A nanobody against a DUF982 domain-containing protein

The site on this DUF982 domain-containing protein, from the Rhizobium/Agrobacterium group, posed a problem of mixed chemistry. Its helices and a loop placed nonpolar side chains, which favor burial, among charged ones, which give up water only at a cost. A binder had to accommodate both.

Target sequence: MLLFNQPIFLDRGRYVQEIATLEDALDFLEEWPENKRDLAYETVASACLKAYAGVFPQDAAEAAFRKFARRNGILTSGDLLPLLSRRTHGHNVGGR

Starting nanobody sequence: EVQLVESGGGLVQAGGSLRLSCVASGITIKNLLMAWYRQPPGNERDWVATIWGSDITYADSVKGRFTVSRDNAKNTLYLQMNSLEPEDTATYYCWDVLYDIWGQGTLVTVSS

In silico complex, binder last:
């Protein structure tokens, strides 16, 4: 329903966070620090919300979110995922 | 008052070209996520393209034929449409995605 064409991987310092859906992107944006919510943040949040509502294409929202991640220096590749796979077993979602 | 005004539509033969303009007033579009949409007669609005800074994304149906550009000095967004087909017949709109502002549209009719 809301899968990105390719998962977007965010370097969180101690782990890599996978953003695979529009809902994942919205959840991440909701946690973004309020004092860093500049025009770029508002733009990507609006794009993702409008895509969730069906009035903006998901491919364009995915591109906007990727640009936001790149601009904030947290975009990384999935090439590190095998080296960091232990992080998913250590999170609260480990029971899944 | 913030306004988006499209122009440049008209009647063109298949295979032809048109350039649409979207002039913005009351807001500076340089750093805004802007989009082109089109509404074919009797159909829903379809996404055509987006631009945010230097990043441009196109719908598959127009890739290679349409080009988006922006003139920041004129606060104007352009849609260059080449190799037009009858299926491109629609009212074309520009949209400021963040502030949810639409223009009134400009009609493009492509005859076979």

All structures were predicted, and every verdict on binding was computed from them rather than measured. Numbering runs sequentially along each chain, without an antibody scheme. Each mutant carried one substitution in the nanobody and was compared with the baseline, the best design so far. Only improvements were carried forward.

With L33R, predicted binding went down sharply. The nanobody's L33, in the first binding loop (CDR1), had rested against target T43 and F56, whereas the mutant could not be placed reliably. Burying a charge beside an aromatic ring and a threonine methyl was probably too costly.

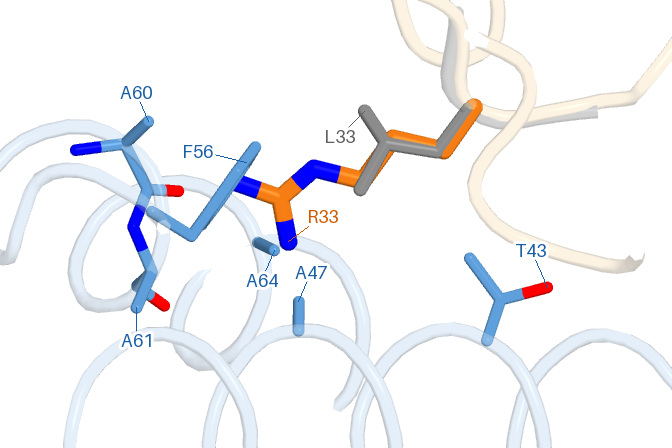
L33R laid onto the earlier design's pose, with the old side chain gray, the new one orange, and target residues including T43 and F56 blue. These views use one predicted model apiece and draw its polar contacts as dashes; the text follows the consensus of the predictions, so the two can differ.

Our model estimated that V97T, in CDR3, greatly diminished binding. Valine had touched target K50 and F56 while its backbone hydrogen-bonded to K50. Threonine's backbone bonded to target S46 instead, nanobody D100 gained a salt bridge to K50, and framework W47 lost target A60. The two side chains have similar shapes, so the added polarity probably unsettled the loop.

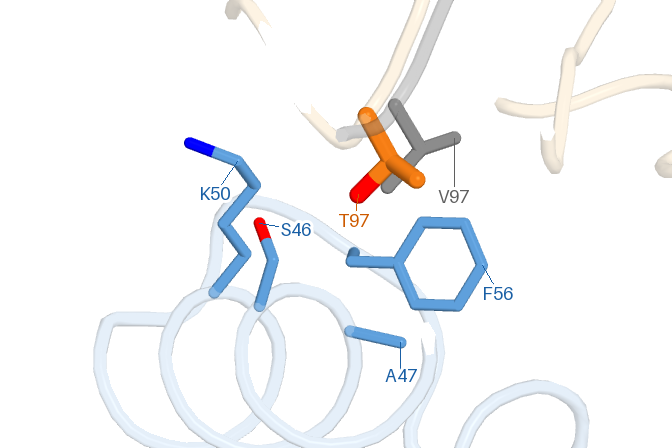
V97T beside target S46, K50 and F56.

What L33T did, in the prediction, was reduce binding severely. Leucine's contacts with target T43 and F56 gave way to an uncertain binding mode. Threonine carries no charge, but it may have been too short and polar to cover this patch.

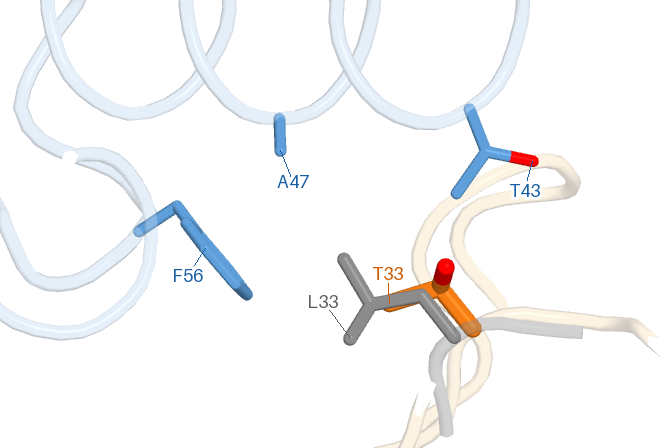
L33T beside target T43, A47 and F56.

Swapping in L98F gave a much weaker predicted binder. This CDR3 leucine had touched target E42, and phenylalanine added L39 and T43. Neighboring nanobody V97 gained target A47 but lost its backbone hydrogen bond to K50, suggesting that the ring won its extra contacts by displacing the loop.

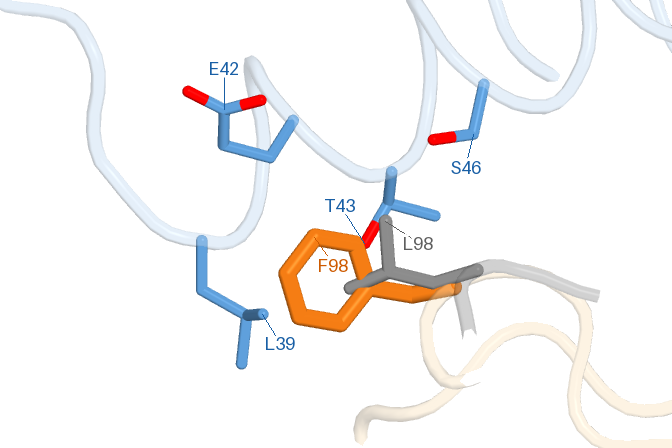
L98F beside target L39, E42 and T43.

For L33W, computed binding fell steeply. No dependable arrangement emerged once tryptophan replaced the leucine against target T43 and F56. Together with arginine and threonine, this suggested a space selective for size as well as nonpolar character.

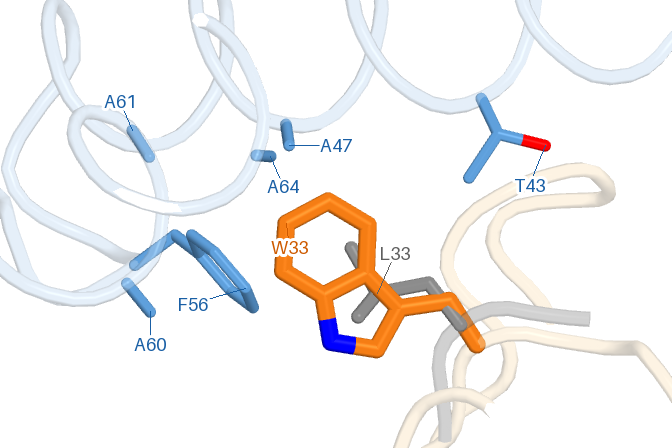
L33W beside target T43, F56 and A60.

The model estimated that V97G weakened binding greatly. Valine had lain against target K50 and F56, but the glycine mutant found no convincing placement. Glycine can still make backbone hydrogen bonds, so lost packing and a floppier CDR3 were the likelier causes.

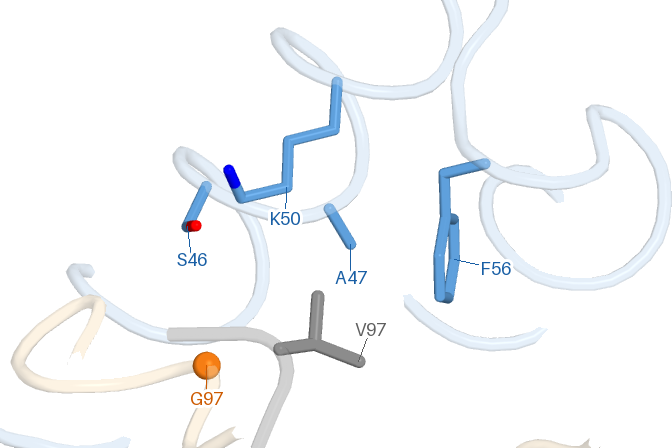
V97G beside target A47, K50 and F56.

The predicted effect of W52D was a large loss of binding. This CDR2 tryptophan had spread across target A40, T43, V44, A64 and K67, and with aspartate the complex became uncertain. A possible attraction to lysine apparently could not replace such broad nonpolar coverage.

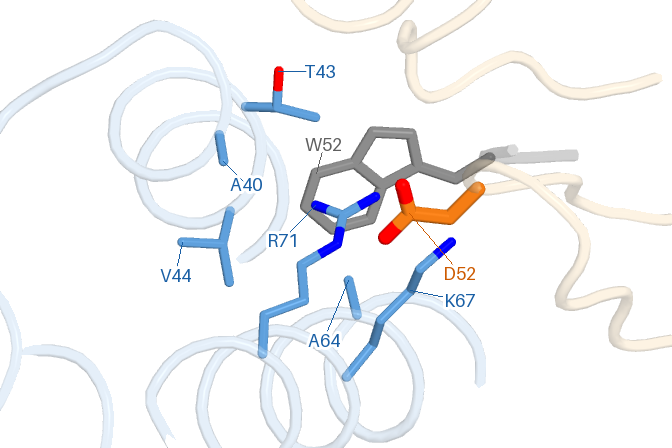
W52D beside target A40, T43, V44, A64 and K67.

With D100N swapped in, the nanobody was expected to bind much like the baseline, which stayed in place. Neither residue made a lasting target contact from this CDR3 position, so the negative charge seemed dispensable.

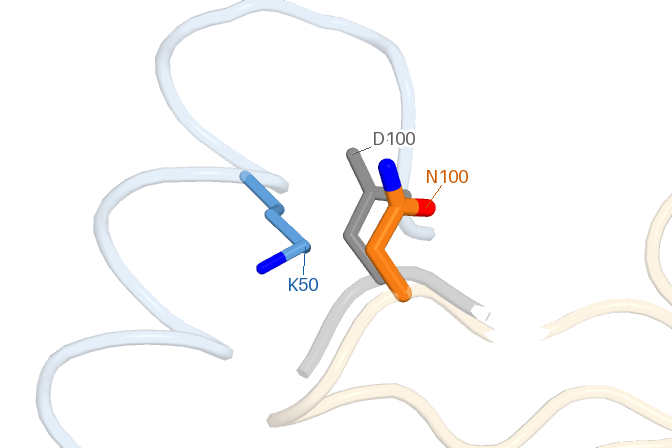
D100N beside target K50.

With D100Q, modelled binding dropped sharply. Unlike aspartate, glutamine lay against target K50 and hydrogen-bonded to it. Nanobody V97 lost both its packing and its backbone bond to that lysine, touching target S46 and A47 instead, and nanobody W47 lost target A60. The longer amide may have competed with V97 for K50.

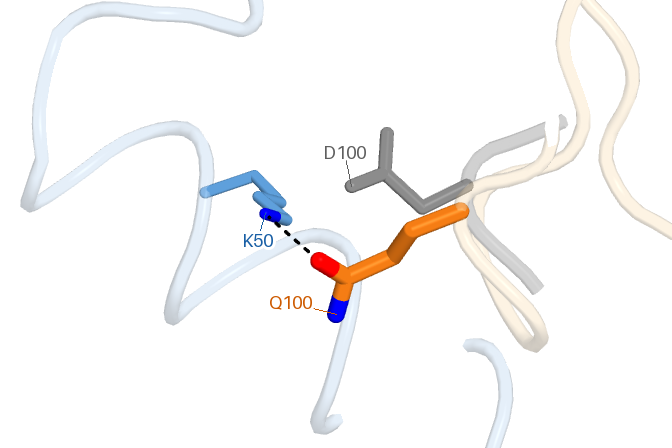
D100Q beside target K50.

Our model estimated that L98I diminished binding. Isoleucine kept leucine's contact with target E42 and added T43, so the contacts did not explain the loss. As with phenylalanine, touching more of the target was no guarantee of a better fit.

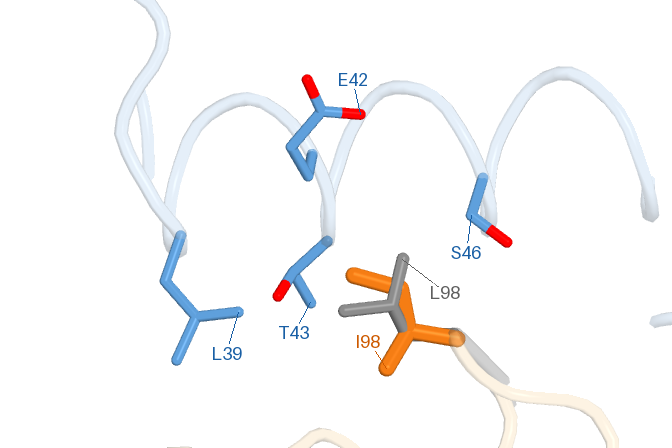
L98I beside target E42 and T43.

What V97F did was cut predicted binding drastically. Valine's hold on target K50 and F56 was replaced by no trustworthy placement at all. With polar, smaller and larger replacements all faring badly, the position appeared to need a compact nonpolar side chain.

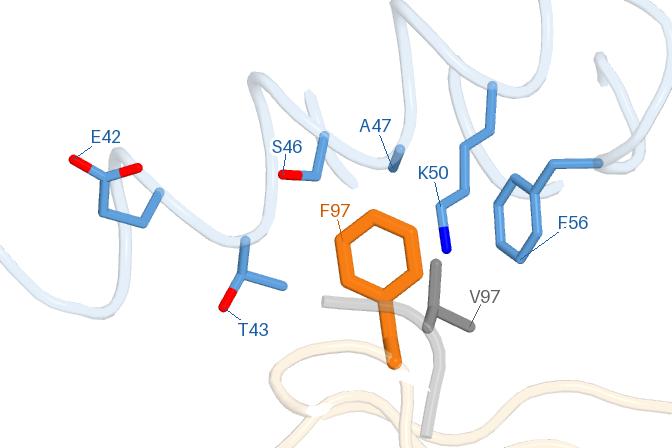
V97F beside target S46, K50 and F56.

Swapping in W52Y left a weaker predicted binder. Tyrosine retained target T43, A64 and K67 but gave up A40 and V44, while nanobody W47 lost target A60. A single ring probably did part of tryptophan's job, consistent with a milder loss than aspartate caused.

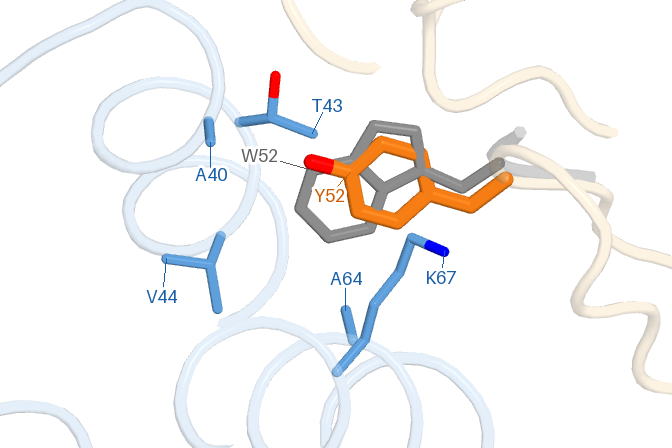
W52Y beside target A40, T43, V44, A64 and K67.

For D55G, computed binding went down. This CDR2 aspartate had formed salt bridges with target K67 and R70, whereas glycine made no persistent contact. Pairing with this positively charged stretch of helix therefore seemed useful, although added flexibility could also have mattered.

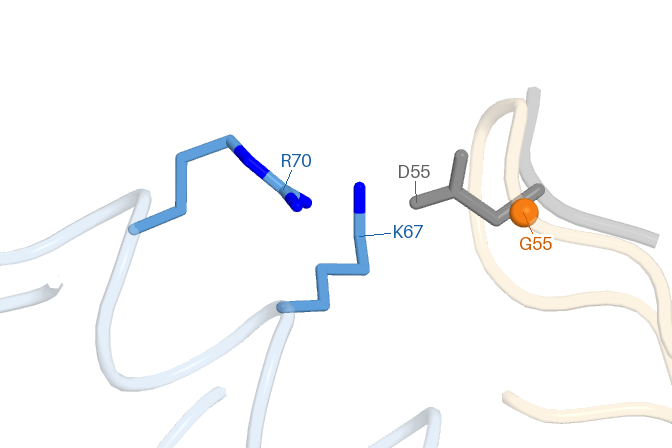
D55G beside target K67 and R70.

The model estimated that W95L left binding about the same, and it was not kept. The CDR3 tryptophan had touched target K50 and F56. Leucine held neither, and nanobody V97 stopped packing against K50 but kept its backbone bond. Those lost contacts apparently contributed little on balance.

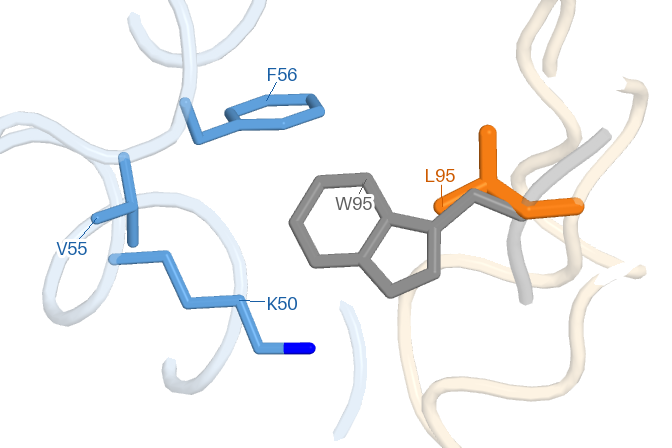
W95L beside target K50, V55 and F56.

What T50P did was boost predicted binding, and this mutant became the baseline. The CDR2 threonine had touched only target F56, while proline met F56, P57 and A60. Elsewhere, nanobody W47, D55 and W95 lost their contacts with target A60, R70 and F56, respectively. Proline's rigid, nonpolar ring probably suited the target's loop and adjoining helix well enough to outweigh those losses.

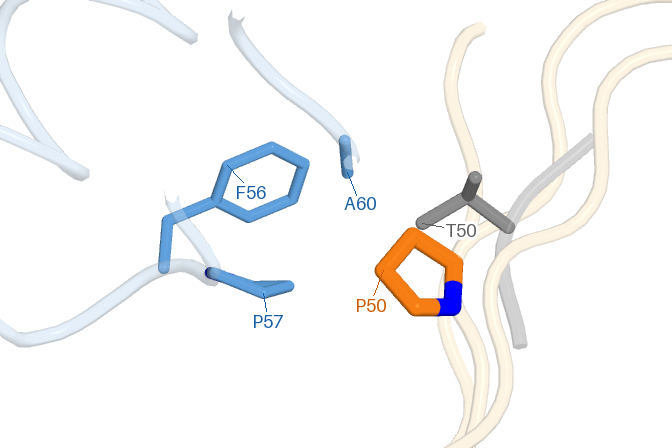
T50P beside target F56, P57 and A60.

Swapping T57S into that baseline gave a weaker predicted binder, so threonine stayed. This CDR2 residue had rested on target A60, which serine only grazed. Serine lacks threonine's methyl group, the likely source of that small nonpolar contact.

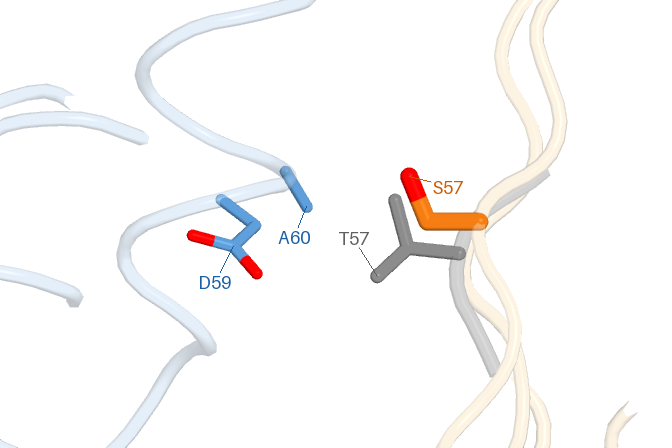
T57S beside target D59 and A60.

With G53E, predicted binding went up, and the substitution was kept. Glycine in CDR2 had scarcely reached target K67, whereas glutamate formed salt bridges with K67 and R71. Its length and negative charge plausibly complemented the basic patch that nanobody D55 already engaged.

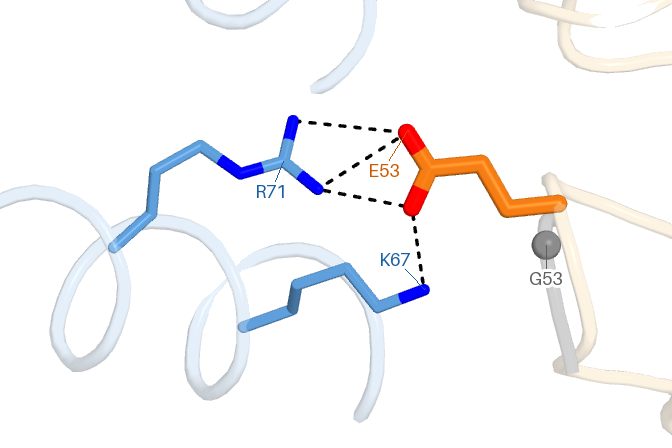
G53E beside target K67 and R71.

The best design overall combined T50P and G53E. It had a confidently modelled interface and was predicted to bind far better than the starting nanobody.

Final sequence: EVQLVESGGGLVQAGGSLRLSCVASGITIKNLLMAWYRQPPGNERDWVAPIWESDITYADSVKGRFTVSRDNAKNTLYLQMNSLEPEDTATYYCWDVLYDIWGQGTLVTVSS

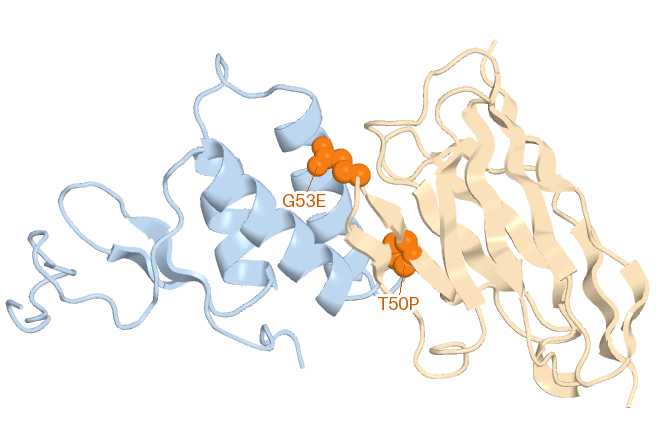
The final complex, with the target pale blue, the nanobody pale orange, and the T50P and G53E side chains as orange spheres.

For this target, the predictions favored closely fitted nonpolar packing with acidic residues alongside. The nanobody did best with leucine at 33 against target T43 and F56, a broad tryptophan at 52 across the helices, and a compact valine at 97 with its backbone bonded to target K50. Proline at 50, threonine at 57 and leucine at 98 supported that packing, while glutamate at 53 and aspartate at 55 met the basic patch around target K67. Nanobody L32, Y37 and W47 also made contacts but were never varied, and positions 95 and 100 tolerated leucine and asparagine, respectively.

The predictions disfavored polarity or a marked change of size at nanobody positions 33 and 97, smaller side chains at 52 and 57, and removal of the acid at 55. They also argued against gaining contacts at 98 or 100 at the expense of the backbone hydrogen bond between nanobody V97 and target K50.